# Tuning a nanobody against bacterial acylphosphatase

Target, bacterial acylphosphatase: MAEPISMRVSVSGKVQGVFYRVTVQDWAQELGVKGWVRNEPDGSVTALLQHQHKPVLDEMLRRMWQGPPKAVVLTLHSEQLEAQLQYDEFSVLR

Starting nanobody, numbered sequentially along the chain: DVQLVESGGGSVQAGGSLRLSCAASGKTLSILIMGWFRQAPGKEREGVAAGIWISGRTYYADSVKGRFTVSLDNAENTVYLQMNSLKPEDTALYYCAAGTAVSRNVLNPSFYDYWGQGTQVTVSS

Co-folded model of the target and the binder:
Amino acid sequence: MAEPISMRVSVSGKVQGVFYRVTVQDWAQELGVKGWVRNEPDGSVTALLQHQHKPVLDEMLRRMWQGPPKAVVLTLHSEQLEAQLQYDEFSVLR
Amino acid sequence: DVQLVESGGGSVQAGGSLRLSCAASGKTLSILIMGWFRQAPGKEREGVAAGIWISGRTYYADSVKGRFTVSLDNAENTVYLQMNSLKPEDTALYYCAAGTAVSRNVLNPSFYDYWGQGTQVTVSS
């Protein structure tokens, strides 16, 4: 079984208190992306995204760059990670 | 890591066209944006054009709008710059750049992590 592509994503701007995390979870569930999303103490949002196919991750990233209507996304950064635990759901973390 | 190799530079008379290419290799999965910058002697490096990989959206400096077109080829990990209606003031060393972050100012060189060695474009009157 091939290992999925894992990416760490960091998003800055007005991204907390605007339903960002729950919207990202909804998108991940729609697209079959696994991993997690959380708020950071500095006001940013971090996510781990896993999927076997890069085009699915690209669509996930496109949506996260857009953000939900009340968000203002100023930056988005991605980093491909080496071998990670495989996740079987997409969770909103505290 | 990521390596960027430019090609397509050269000399042309004013009004002419050139097409630059930049092929990316290495750990390219995290690339979110690719763009073109240029530097004339004695001047600071300036942004020319960029494309956001994940959206396909393109951006241009005012000085090149309508004359230059940036395009992205996912299958070849390649960005192109079609330069039409070239002017002597377009003479510069042109650099390809790639970044793993996107921001609202996509023509700011500080947001790009990887750079090619540059290809010379010379436009004579």

All structures and binding effects described here are computed, and none has been tested by experiment.

## The W65 patch and the CDR1 contacts

The first mutant is S55T/S103T. The nanobody's S55, in CDR2, grazes target R62, while S103, in CDR3, lightly touches target W65, L74 and T75. The pair is predicted to improve binding and becomes the best design so far. Both threonines remain peripheral, though T55 now also brushes W65. Elsewhere, binder L29 and S30 gain packing against target I5 and E79, respectively, and binder V102 loses its packing on target L76. The added methyl groups may subtly reposition the loops, but neither mutation can be credited alone.

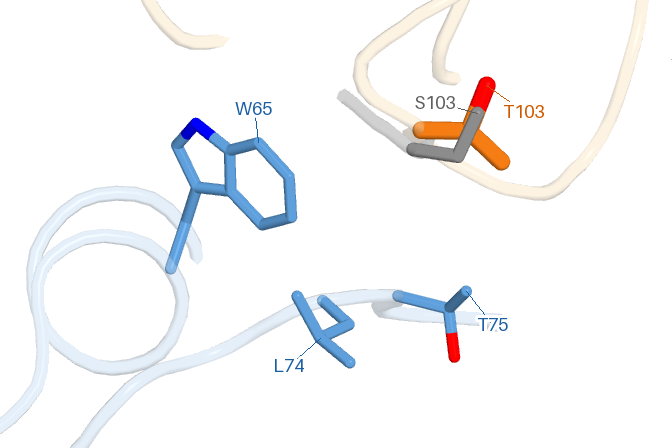
S103T beside target W65, L74 and T75, with the old side chain gray, the new one orange and target residues blue. Dashes in these pictures mark polar contacts in a single prediction; the text goes by what most predictions agree on, which may be fewer bonds.

L29D/T103G alters the CDR1 leucine lying against target I5, K54 and Q80, along with the threonine skimming W65, L74 and T75. It is predicted to impair binding. D29 forms hydrogen bonds to K54 and Q80 but leaves I5, while G103 keeps the same light contacts. The new bonds may not repay the cost of partly burying a charge, and glycine may loosen CDR3.

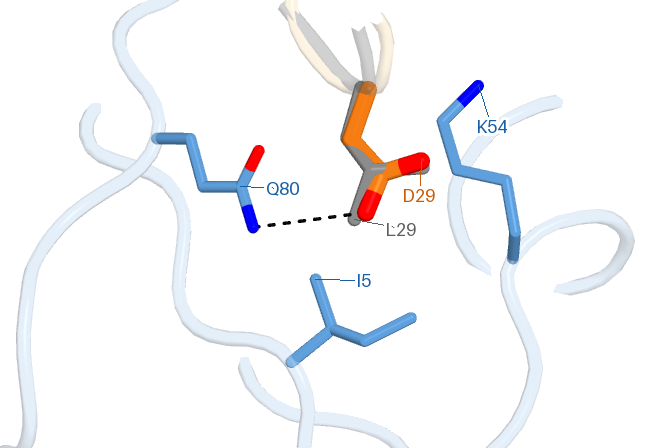
L29D with target I5, K54 and Q80.

Next comes S30I/I54R. Binder S30 packs against target E79 and hydrogen-bonds to S78 through its backbone and to the Q80 backbone through its side chain. I54, in CDR2, rests on target helix residues L61, R62 and W65. The mutant is predicted to impair binding severely. Its position on the target cannot be modeled reliably, so there are no new contacts to interpret. Plausibly, losing the serine hydroxyl or bringing a positive charge near R62 is costly.

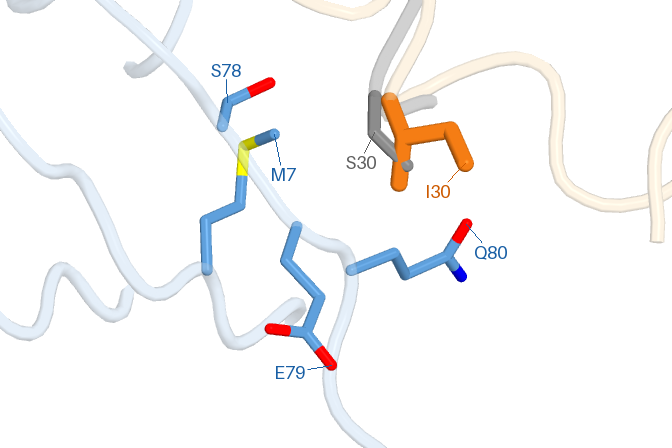
S30I, superimposed on the earlier design's pose, with target M7, S78, E79 and Q80.

V102A/T103S trims two CDR3 side chains. V102 leans on target W65 and shares a backbone hydrogen bond with L76, while T103 only grazes W65, L74 and T75. Together the mutations are predicted to impair binding. Both new residues keep the same partners, and binder I52 and R104 now also pack on W65, so the contacts offer no clear explanation. Alanine may cover the tryptophan less fully, and S103 reverses part of the earlier successful pair.

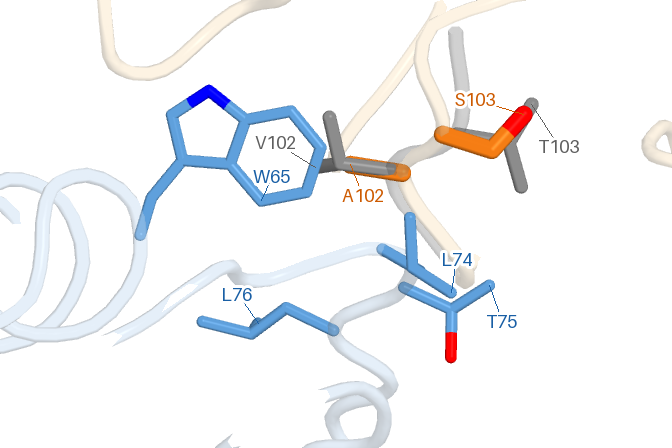
V102A/T103S with target W65, L74, T75 and L76.

T55W/V102M enlarges T55, which brushes target R62 and W65, and V102, which contacts W65 and L76. This is predicted to impair binding greatly. W55 packs on R62 and W65, and M102 adds packing on L76, but binder I54 loses its contact with R62. The added bulk may crowd the patch and displace a useful neighbor, so more contact need not mean a better fit.

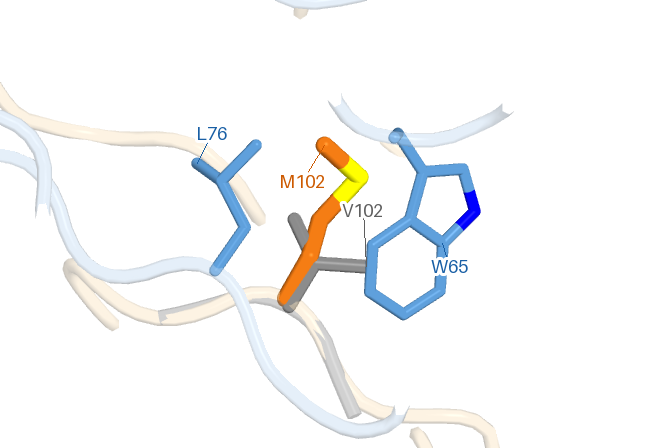
V102M with target W65 and L76.

L29K replaces only the leucine touching target I5, K54 and Q80. Predicted binding is essentially unchanged, and leucine stays. K29 reaches all three partners, probably because its long hydrocarbon stem substitutes for leucine while its charged tip stays in water.

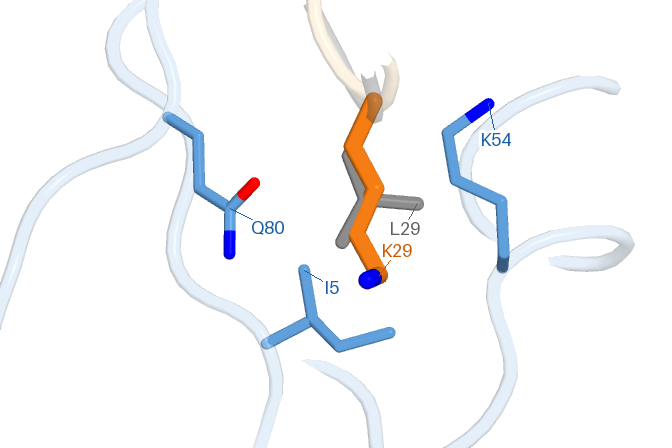
L29K with target I5, K54 and Q80.

## Along the target strand from L74 to Q80

In A101L/R104K, both sites belong to CDR3: A101 sits against target H77, and R104 lightly touches V72, V73 and L74. The pair is predicted to leave binding about the same and is not kept. L101 extends to T75 as well as H77, while K104 has no stable partner. Either both changes matter little or their effects cancel.

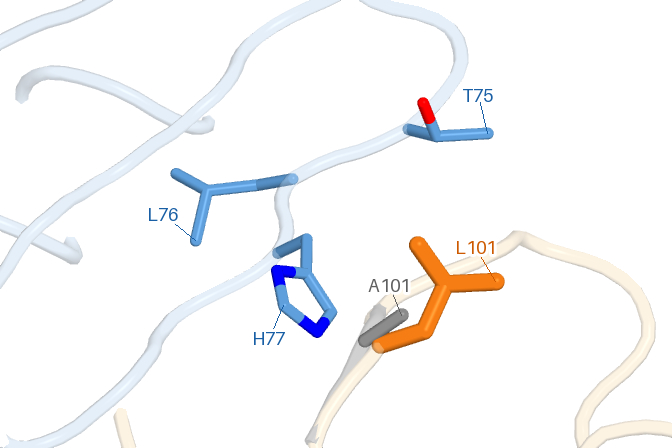
A101L with target T75, L76 and H77.

S30N/R104F changes the serine bonded to target S78 and Q80 and the arginine near V72, V73 and L74. Relative to the best design so far, it is predicted to impair binding. N30 retains the E79 packing and the Q80 bond but loses the S78 bond, and binder L29 slips off target I5. F104 merely brushes W65 and L74. Asparagine may push CDR1 out of place, although phenylalanine could share the blame.

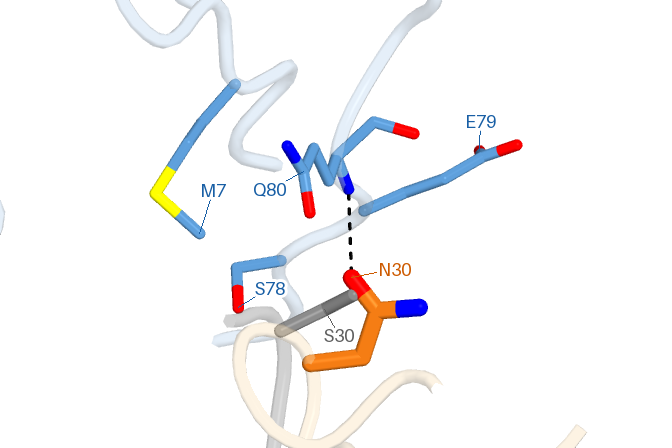
S30N with target M7, S78, E79 and Q80.

L29R/S30L changes adjacent CDR1 residues, the first touching target I5, K54 and Q80, the second S78, E79 and Q80. The combination is predicted to impair binding sharply. R29 loses Q80, and L30 packs on E79 and Q80 without either of serine's hydrogen bonds. The salt bridge from binder K27 to target E82 also disappears, as does the packing of binder L32 on target L76. Such widespread losses suggest a displaced loop, perhaps because position 30 needs a small polar residue.

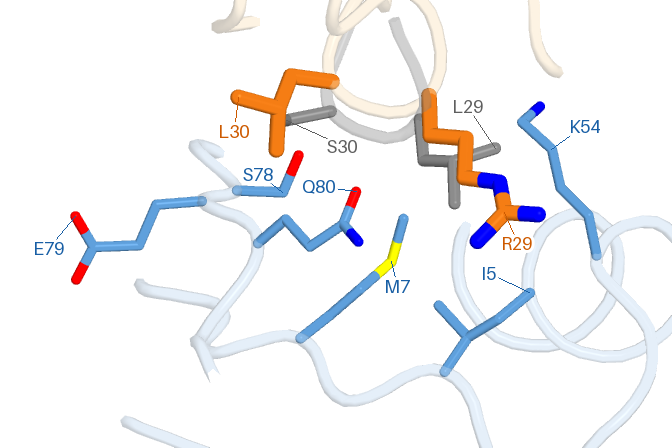
L29R/S30L with target I5, M7, K54, S78, E79 and Q80.

V102I adds one carbon to the valine that contacts target W65 and L76. Little change in binding is predicted, so valine remains in the best design so far. I102 keeps both the W65 packing and the backbone bond to L76, suggesting that either beta-branched hydrophobic residue fits.

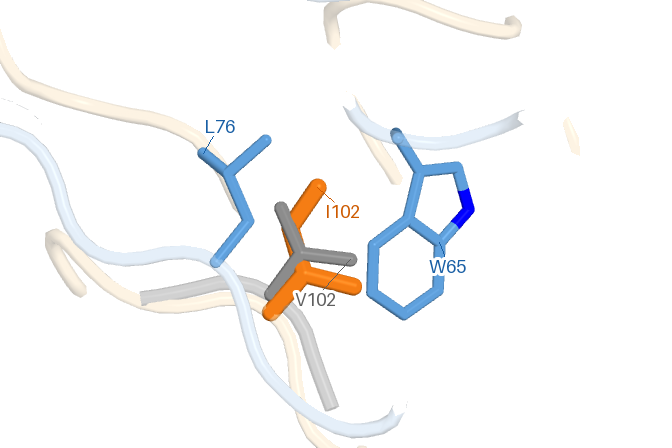
V102I with target W65 and L76.

A101T puts a hydroxyl and a methyl group on the alanine facing target H77. This single mutation is predicted to improve binding and is carried forward. T101 hydrogen-bonds to H77 and packs on both H77 and T75, while binder T100 gains a backbone hydrogen bond to H77. Threonine probably helps CDR3 settle against the strand, through its shape, its polarity or both.

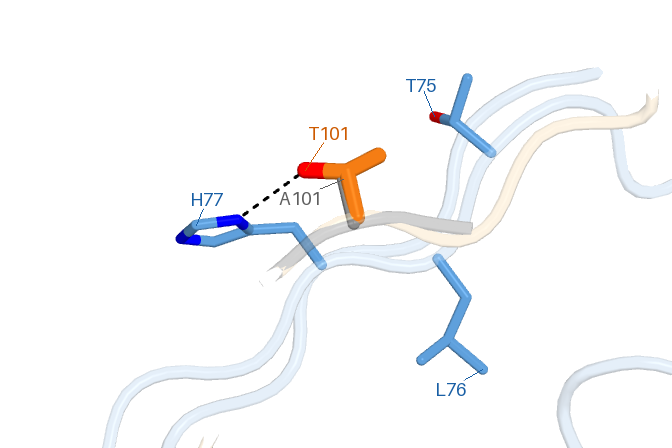
A101T with target T75, L76 and H77.

## CDR2, the target helix and the neighboring strand

The best design so far now carries S55T/A101T/S103T. To this, W53T/V102I adds changes at a CDR2 tryptophan with no lasting target contact and at the valine beside target W65 and L76. The mutant is predicted to improve binding, and both mutations are kept. T53 also lacks a stable partner and I102 preserves valine's contacts, while binder L32 and T101 lose packing on target S78 and T75, respectively. These contacts do not explain the gain. Since V102I alone is neutral in the earlier background, W53T may help by reshaping CDR2, but it is not tested separately.

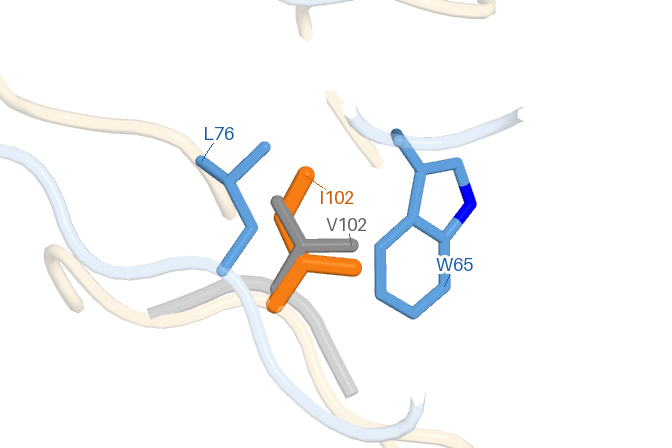
V102I beside target W65 and L76.

I54V/T100F involves both helix and strand. Binder I54 now rests on target D58, L61 and R62, while T100 bonds to H77 through side chain and backbone and pairs with the S78 backbone. Binding is predicted to stay about level, and neither mutation is adopted. V54 keeps its helix partners. F100 preserves the backbone bonds and swaps the side-chain bond for packing on H77, while binder S30 loses its E79 contact. The backbone may be what matters most at position 100, though the two mutations could offset each other.

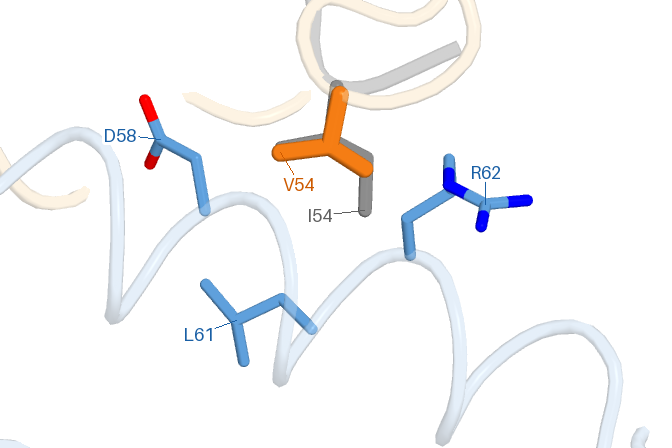
I54V with target D58, L61 and R62.

T101M replaces the threonine that packs on and hydrogen-bonds to target H77. It is predicted to have little effect on binding, so threonine stays. M101 packs against T75 and H77, but the H77 hydrogen bonds from position 101 and the T100 backbone are gone. Broader packing seems to compensate, so a hydroxyl is apparently not essential here.

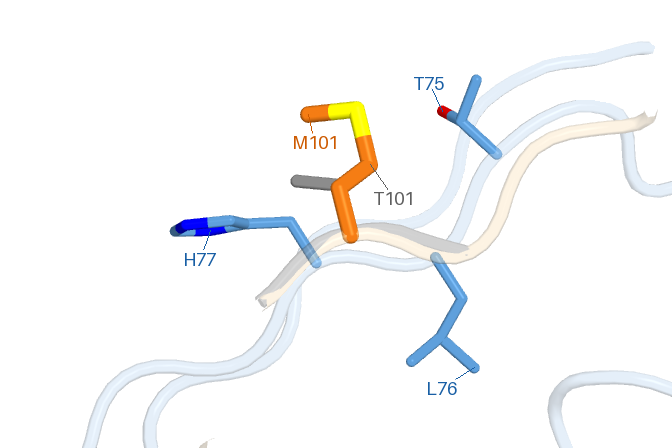
T101M with target T75, L76 and H77.

L29D/T101A changes the leucine against target I5, K54 and Q80 and the threonine bonded to H77. These mutations are predicted to impair binding. D29 leaves I5, although it still touches K54 and gains a backbone bond to Q80, and A101 only packs on H77. Binder S30 loses its bond to Q80, and T100 its backbone bond to H77. Undoing A101T probably contributes, and aspartate again seems a poor match for the nonpolar I5.

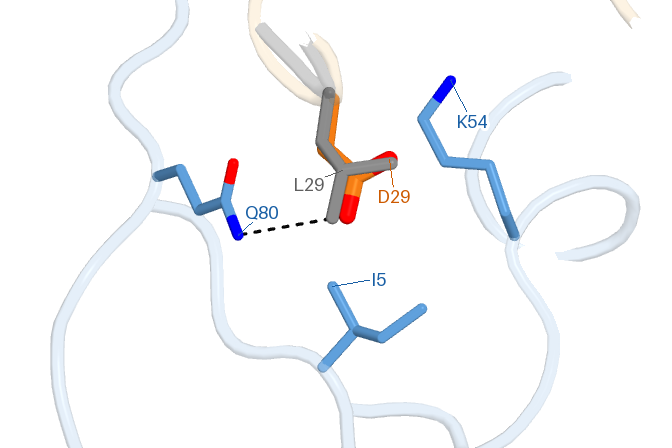
L29D beside target I5, K54 and Q80.

L29P/I54M alters the same leucine, next to target I5, K54 and Q80, and the isoleucine on D58, L61 and R62. The result is predicted to impair binding. P29 loses I5, while M54 keeps its helix contacts and adds W65. Binder L32 regains packing on target S78, but T100 loses its side-chain bond to H77. Proline may be too short or too rigid for CDR1, or flexible methionine may fit the helix less well.

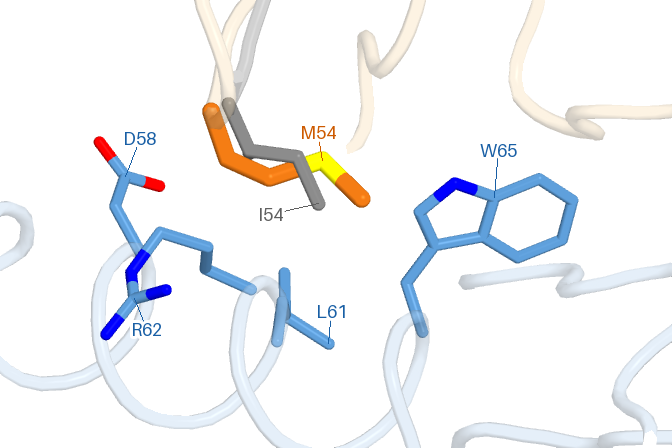
I54M with target D58, L61, R62 and W65.

## The interface as a whole

The best design overall carries W53T/S55T/A101T/V102I/S103T. Together these mutations are predicted to improve binding greatly over the starting nanobody, and the interface is modeled with confidence.

Final nanobody: DVQLVESGGGSVQAGGSLRLSCAASGKTLSILIMGWFRQAPGKEREGVAAGITITGRTYYADSVKGRFTVSLDNAENTVYLQMNSLKPEDTALYYCAAGTTITRNVLNPSFYDYWGQGTQVTVSS

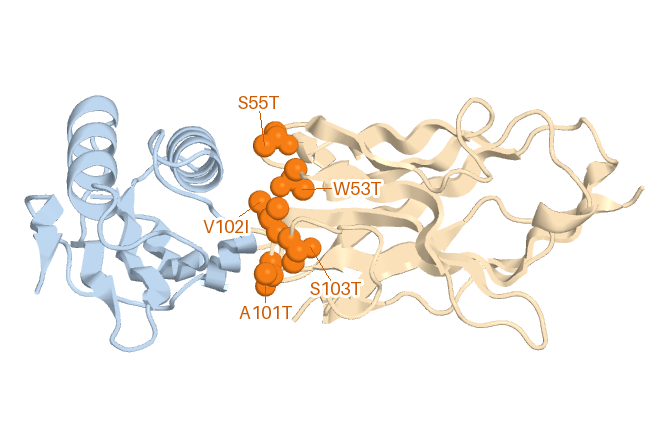
The final complex, with the target pale blue, the binder pale orange and side chains that differ from the start as orange spheres.

The predictions favor a binder that hydrogen-bonds along the target's strand. Binder positions 100 and 102 pair backbone to backbone with target S78 and L76, and S30 bonds to S78 and Q80. Small, polar serine appears best at 30, since every mutant replacing it fares worse, though each carries a second mutation. Position 101 suits threonine against target H77, with methionine a comparable alternative.

Around these bonds, the models favor moderately sized nonpolar surfaces: leucine or a lysine stem at 29 against target I5, K54 and Q80, isoleucine or perhaps valine at 54 against the helix, and isoleucine or valine at 102 against W65. At the edges, binder K27 forms a salt bridge with target E82, and R104 bonds to the V73 backbone. Threonines at 53, 55 and 103 accompany predicted gains despite little or no direct contact.

Judging from paired mutations, the predictions argue against larger residues at 30, aspartate or proline at 29, arginine at 54, trimming 102 and 103 together, and bulky side chains at both 55 and 102.